# A nanobody against MazF, side chain by side chain

A phenylalanine on a helix of MazF, an mRNA interferase from Paenibacillaceae, lay at the heart of this binding site, where the nanobody's CDR1 and CDR3 loops met. Acidic residues along the same helical stretch faced CDR2.

Target sequence: MDKDPEISEIWTARIYFKGKVGKNKPRPVLIINFQEESGEYTIQEITSVKPKDPPTYYDGFKKVIEKWKESGLDEPSYVKCAPTNTHKVERVRLKDYIGITSEDDFEAIIEKIFDSRKLPK

Starting nanobody: EVQLVESGGGLVKPGGSLRLSCAASGFTIRFYPMFWFRQAPGKEREFVSAITLGGRTKYADSVKGRFTISRDNAKNSLYLQMNSLRAEDTAVYYCVTPQIDGPEPVEYWGQGTLVTVSS

Structure prediction before any mutation:
């Protein structure tokens, strides 16, 4: 790839989930951090699956990407903000650039990520 | 590695001014909230000021109207302009940033810079 991921961008990533049916399709992820020493990216999962009615416990961690279309996504999408949705991955796992979140969306998403971990903001 | 280095502390008379600086390396200050905390001798660390990702600022009641937090993204640096200083502002001042670099949170602190307000 000619471009490296930057914070606030959306990329596809291969995220391996043990015990699943073995499908390993690239999924959209949000780049939220980069560790220069290790060369690893911190990413957050993105889903197009909207909260259920009534919502599950995990639906409470979903944050809508308000300007999803402008961010290069094909359908309304949510960032899954729970700690279990955070991954550290090497550059090789990040395949295709999708787009970049708006400043307002990125700030709101980061705020929810901090809230889910009770971090000062 | 994430590093925060404070500077600009010193001795100043009541009513005086100081400008503290915090040079950040190992991360881009633009994308994370940044904080100033202080600790006076024999007291617990206390919040002073914060600047959010979107540039909103927050201040402890004790410093509102006297202190101004700002950042310079091009220099990857955080600042605290302290005016109308009082004896009770005497403390070691710390630059702090919480980070999400995995499922578990990490909080980075600088080593601090001493501000002494004395006649």

All structures and binding effects here were computed, and only experiments could confirm them. Each round altered the parent sequence, meaning the best design up to that point. Numbering is sequential along each chain and follows no antibody scheme.

## The loops around Phe106 and Phe114 of MazF

Round 1 tested Phe31Gly, removing a CDR1 ring that rested against the target's Ile7 and Phe106. The variant scored level with the parent sequence and was not kept. Glycine only grazed MazF's Ile110, and contacts with its Glu103 and Glu107 fell away, perhaps offset by a new salt bridge from binder Asp101 to target Lys88.

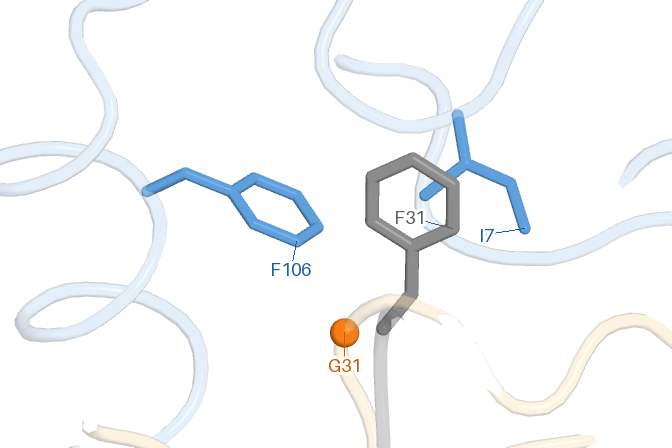
Phe31Gly beside Ile7 and Phe106, with the old side chain gray, the new one orange and target residues blue. Dashes in these pictures mark polar contacts in a single prediction; the description keeps to bonds found in a majority of the models.

In round 2, Pro98Arg replaced a CDR3 proline lying against MazF's Phe114. It scored far above the parent sequence and was carried forward. Arginine still touched Phe114, while binder Asp101 paired with target Lys88 and the backbone of binder Gly102 hydrogen-bonded to target Thr42. Proline restricts backbone geometry, so its removal may have let the loop settle better.

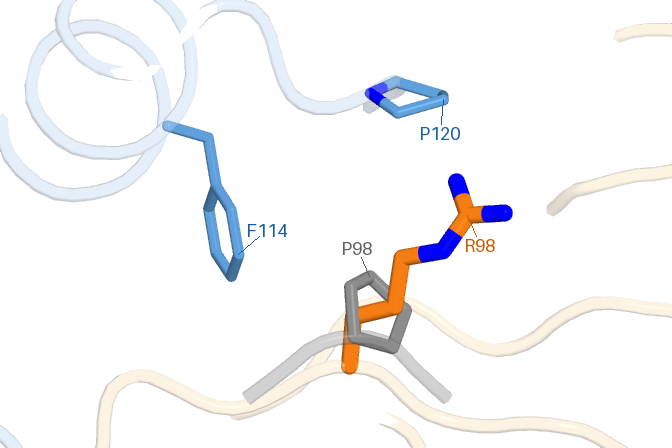
Pro98Arg with the target's Phe114 and Pro120.

Round 3 exchanged that arginine on Phe114 through Arg98Lys. Predicted binding hardly moved, and arginine stayed. Lysine made the same contact, suggesting that arginine's guanidinium group was not essential.

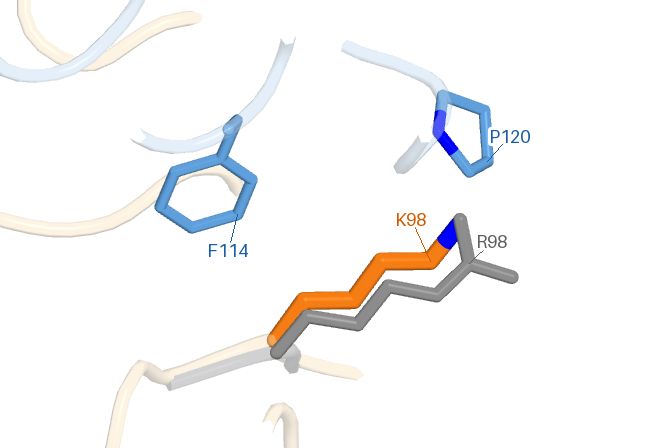
Arg98Lys beside MazF's Phe114 and Pro120.

## CDR1, CDR2 and their neighbours

Arg30His, in round 4, altered a CDR1 residue that formed a salt bridge with target Glu103. The change was predicted to impair binding and was dropped. Histidine, shorter and mostly uncharged, scarcely reached Glu103. Hydrogen bonds to MazF's Glu37 and Thr42 also vanished, so the cost may have extended beyond one ion pair.

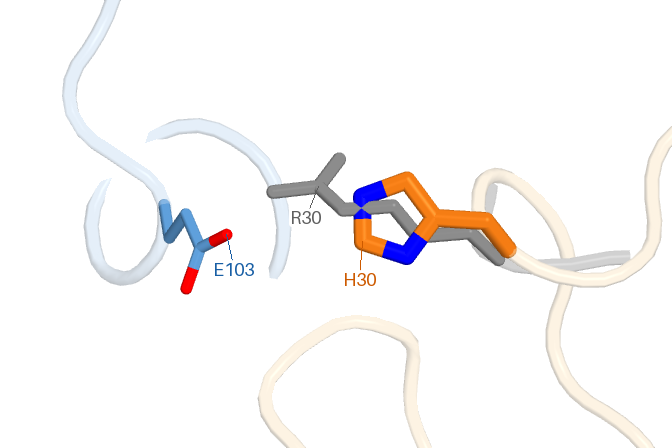
Arg30His with the target's Glu103.

Round 5 brought Lys58Arg to a CDR2 position with no lasting target contact. It scored about the same, so lysine remained. Arginine hydrogen-bonded to the backbone of MazF's terminal Lys121, but a bond to a probably mobile chain end may be worth little.

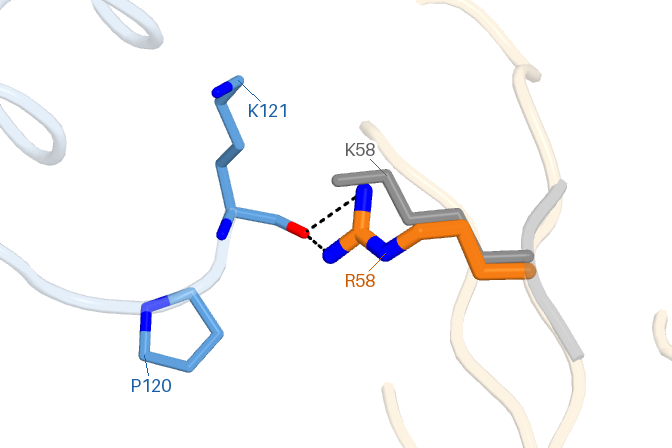
Lys58Arg near MazF's Pro120 and Lys121.

Round 6 returned to the ring on target Ile7 and Phe106 with Phe31Val. This scored below the parent sequence and was discarded. Valine held only Ile7, and other binder residues lost contacts with MazF's Ile110 and Phe114. Since glycine had been tolerated, albeit in an earlier parent sequence, valine's branched shape was a likelier cause than the missing ring alone.

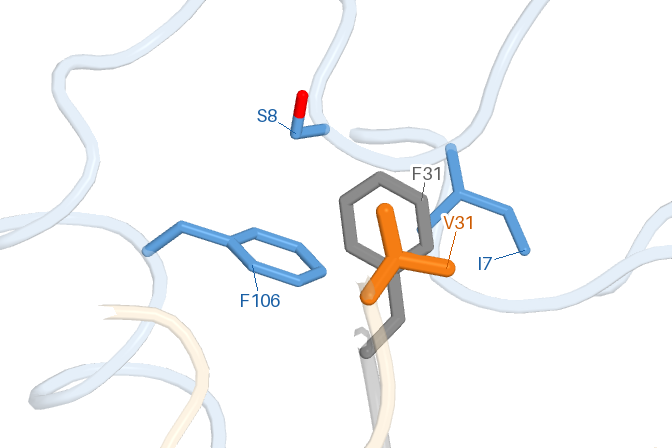
Phe31Val with the target's Ile7, Ser8 and Phe106.

Round 7 combined Tyr32Phe/Gly54Leu. The tyrosine had touched MazF's Ile7 and hydrogen-bonded to its Asn33, while the glycine backbone bonded to its Glu107. Together the changes were predicted to improve binding, and both were kept. Phenylalanine lay against Ile7 and Asn33, and leucine retained the backbone bond while covering target Glu103, Asp104 and Glu107. Even acidic side chains offer carbon atoms for packing, which may have helped, but neither change was tested alone.

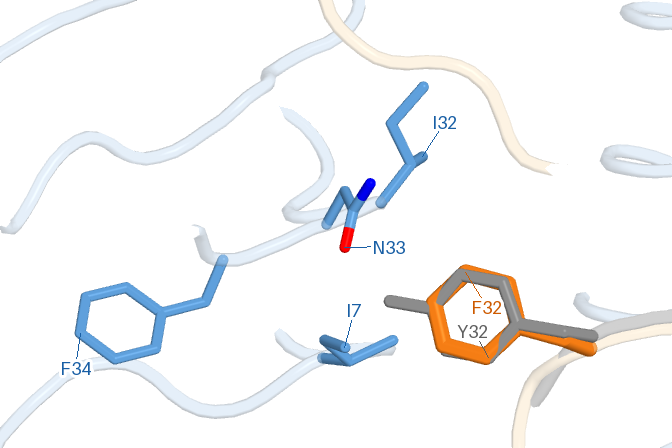
Tyr32Phe among MazF's Ile7, Ile32, Asn33 and Phe34.

Arg56Ser/Arg98Trp followed in round 8. Binder Arg56 had formed salt bridges with target Asp104 and Glu107, and binder Arg98 had leaned on target Phe114 and Leu119. The pair scored on a par with the parent sequence and was not adopted. Serine made no stable contact, whereas tryptophan met MazF's Leu119 and Pro120, and binder Phe35 gained packing on the same tail. Gains and losses may have cancelled, or both may have been small.

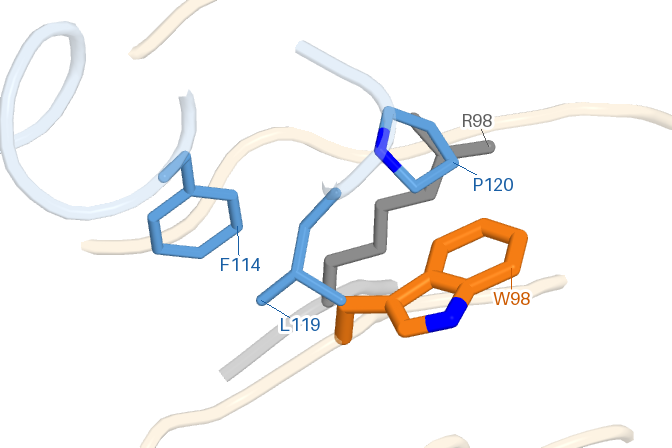
Arg98Trp with the target's Phe114, Leu119 and Pro120.

Round 9 tried Arg56Lys on the arginine bridging MazF's Asp104 and Glu107. Predicted binding was essentially unchanged, and the parent sequence stood. Lysine paired only with Glu107, implying that the bridge to Asp104 added little.

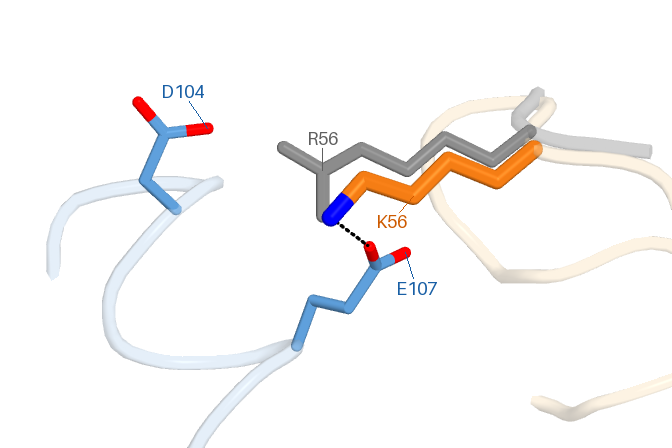
Arg56Lys facing MazF's Asp104 and Glu107.

## CDR3 between the strands and the helix

In round 10, Asp101Val replaced an aspartate that touched and hydrogen-bonded to target Gln35 and formed a salt bridge with target Lys88. The variant scored above the parent sequence and succeeded it. Of those contacts, valine kept just the packing on Gln35, so the contacts do not readily explain the gain. Possibly the aspartate's polar bonds had not repaid the cost of stripping water from its charge.

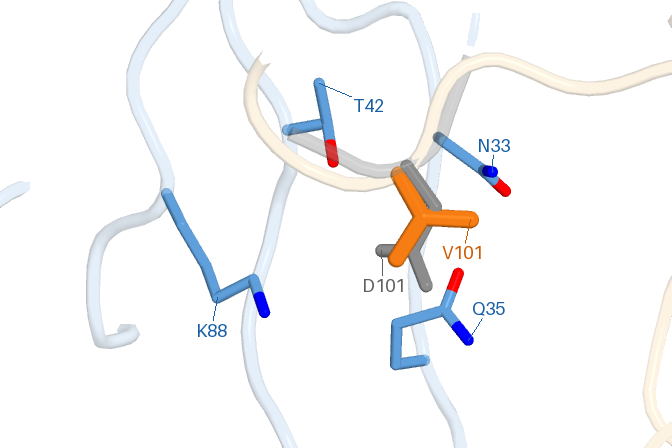
Asp101Val among the target's Asn33, Gln35, Thr42 and Lys88.

Round 11 introduced Gly26Ala/Ile100Tyr. The CDR1 glycine had brushed MazF's Glu36, and the isoleucine had nestled among its Ile32, Ile113, Phe114 and Arg117, with a backbone bond to its Asn33. Predicted to impair binding, the pair was set aside. Alanine still only brushed Glu36. Tyrosine added hydrogen bonds to target Thr42 and Arg117 but lost Ile32, and several distant polar contacts disappeared. A bulky ring may have fitted the pocket poorly, although alanine could have shared the blame.

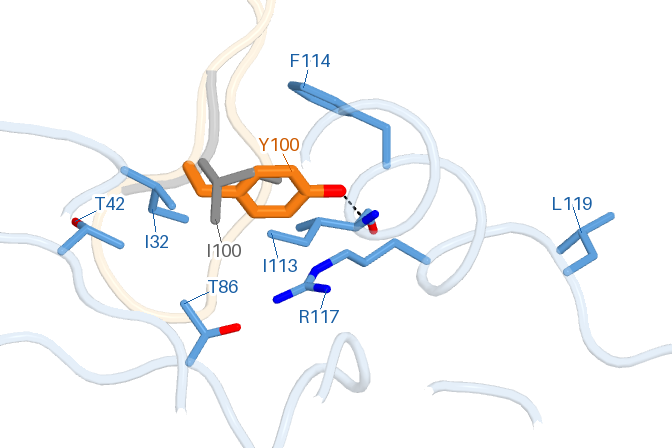
Ile100Tyr with MazF's Ile32, Thr42, Thr86, Ile113, Phe114, Arg117 and Leu119.

Round 12 made Arg98Glu/Pro103Gly, where the arginine had contacted target Phe114 and Pro120 and the proline backbone had bonded to target Arg117. This scored far below the parent sequence and was rejected. Glutamate retained Phe114 alone, and glycine only skimmed the target, without the backbone bond. An unsuitable negative charge, a looser loop or both could have been responsible.

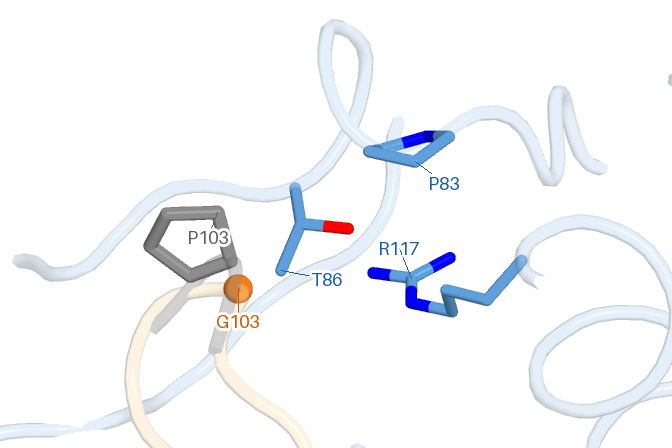
Pro103Gly near the target's Pro83, Thr86 and Arg117.

## Along the helix and its tail

Arg30Lys/Pro105Glu, in round 13, changed the binder's partners for MazF's Glu103 and Leu119, respectively. The result scored about even with the parent sequence, which was retained. Lysine had no persistent contact, while glutamate kept Leu119 and formed a salt bridge with target Arg117. One ion pair may simply have replaced another.

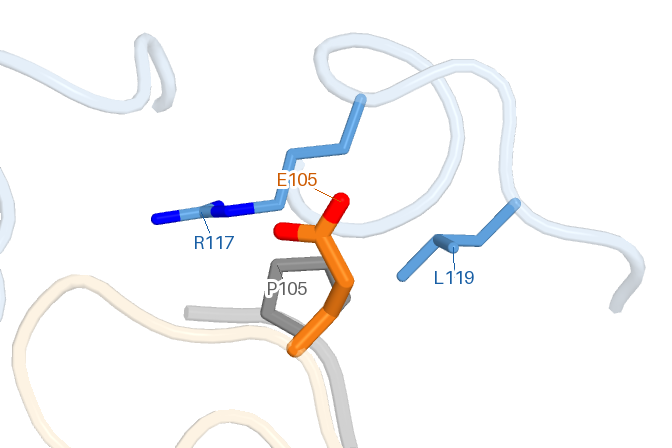
Pro105Glu beside MazF's Arg117 and Leu119.

Round 14 applied Thr28Ser to a CDR1 residue without a regular partner on the target. The change was predicted to be neutral and was left behind. Serine found no partner either. The salt bridge from binder Arg30 to target Glu103 disappeared, suggesting that its loss alone did not explain the earlier histidine result.

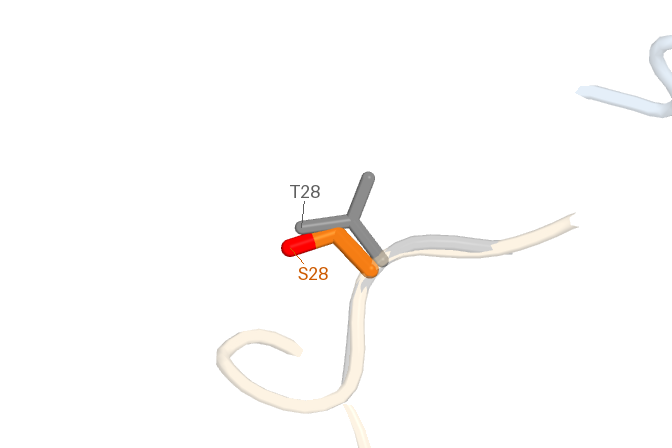
Thr28Ser, with no target residue close enough to draw.

Round 15 repeated Arg56Lys, with the arginine now paired only with target Glu107. Again it scored alongside the parent sequence, and arginine stayed. Lysine switched to MazF's Glu111, as though neighbouring acids were interchangeable partners.

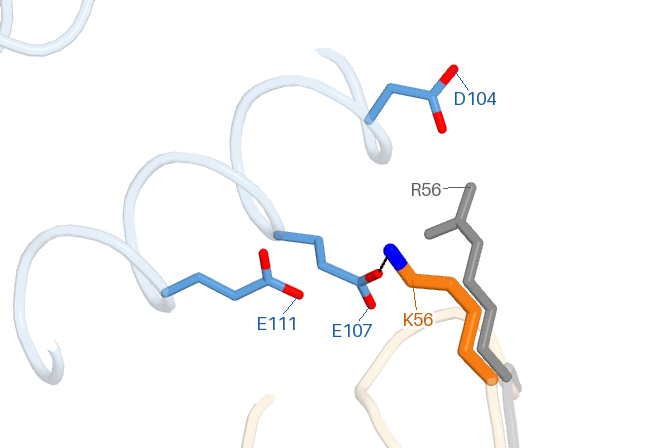
Arg56Lys with the target's Asp104, Glu107 and Glu111.

In round 16, Pro105Leu replaced the CDR3 proline resting on target Leu119. Predicted binding held steady, and the change was not kept. Leucine also reached MazF's Phe114 and Arg117, and the contacts leave it unclear why this brought no benefit.

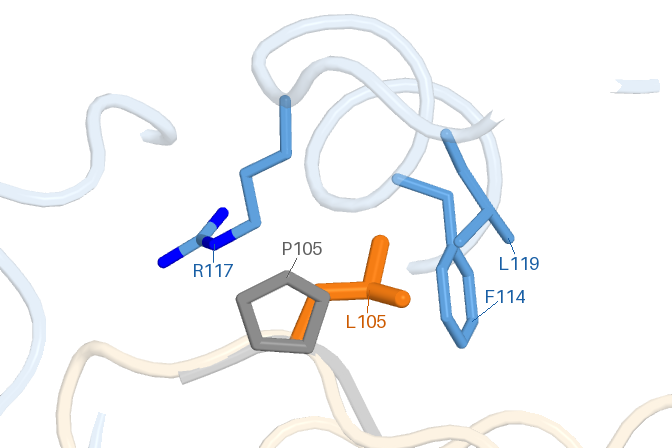
Pro105Leu beside MazF's Phe114, Arg117 and Leu119.

Round 17 tested Leu53Lys in CDR2, where leucine lay against target Phe106 and Glu107 and bonded to the latter through its backbone. The change was predicted to impair binding severely and was discarded. Lysine touched both residues and gained a salt bridge with target Glu103, but the backbone bond was gone. Placing a charge beside the nonpolar Phe106 probably cost more than the bridge returned.

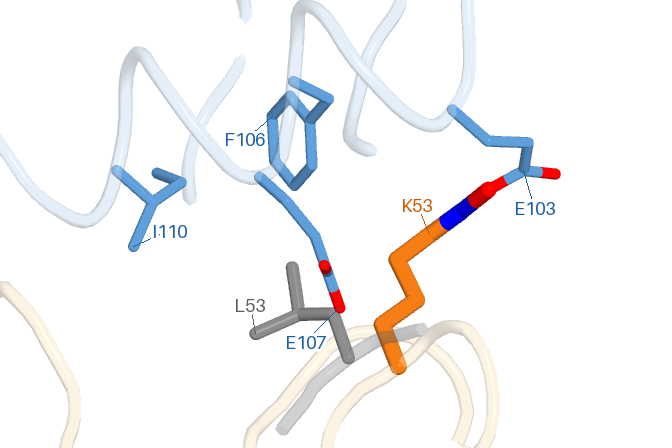
Leu53Lys among the target's Glu103, Phe106, Glu107 and Ile110.

## The whole interface

The best design came from round 10, carried Tyr32Phe/Gly54Leu/Pro98Arg/Asp101Val, and scored far above the starting nanobody, with a confidently predicted interface.

Final sequence: EVQLVESGGGLVKPGGSLRLSCAASGFTIRFFPMFWFRQAPGKEREFVSAITLLGRTKYADSVKGRFTISRDNAKNSLYLQMNSLRAEDTAVYYCVTRQIVGPEPVEYWGQGTLVTVSS

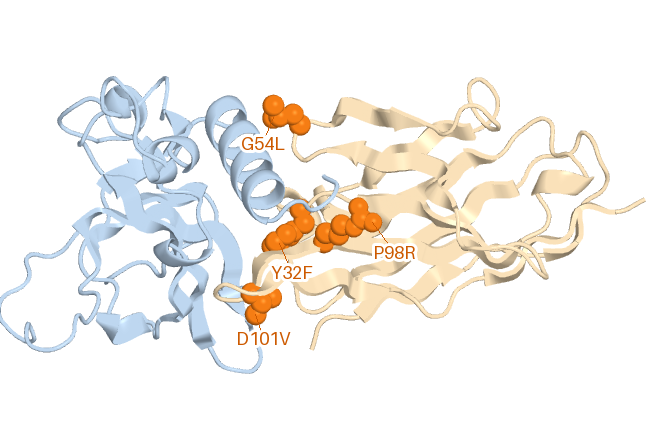
The final complex, with MazF pale blue, the nanobody pale orange and side chains that differ from the start as orange spheres.

The predictions favored a largely nonpolar binder surface, with Ile100 in the pocket beside MazF's Phe114, Leu53 and Phe31 against its Phe106, and Val101 on its Gln35. Binder Phe32 and Leu54 were favored as a pair. Position 98 did better with a long side chain than with proline, and lysine served about as well as arginine. Hydrogen bonds from the binder backbone to target Asn33, Thr42, Glu107 and Arg117 surrounded this packing.

The changes tried at binder positions 28, 56, 58 and 105 made little predicted difference, and extra salt bridges were no reliable route to improvement. The predictions argued against lysine at 53, histidine at 30 and valine at 31, although glycine was tolerated there. They also disfavored Gly26Ala/Ile100Tyr and, strongly, Arg98Glu/Pro103Gly.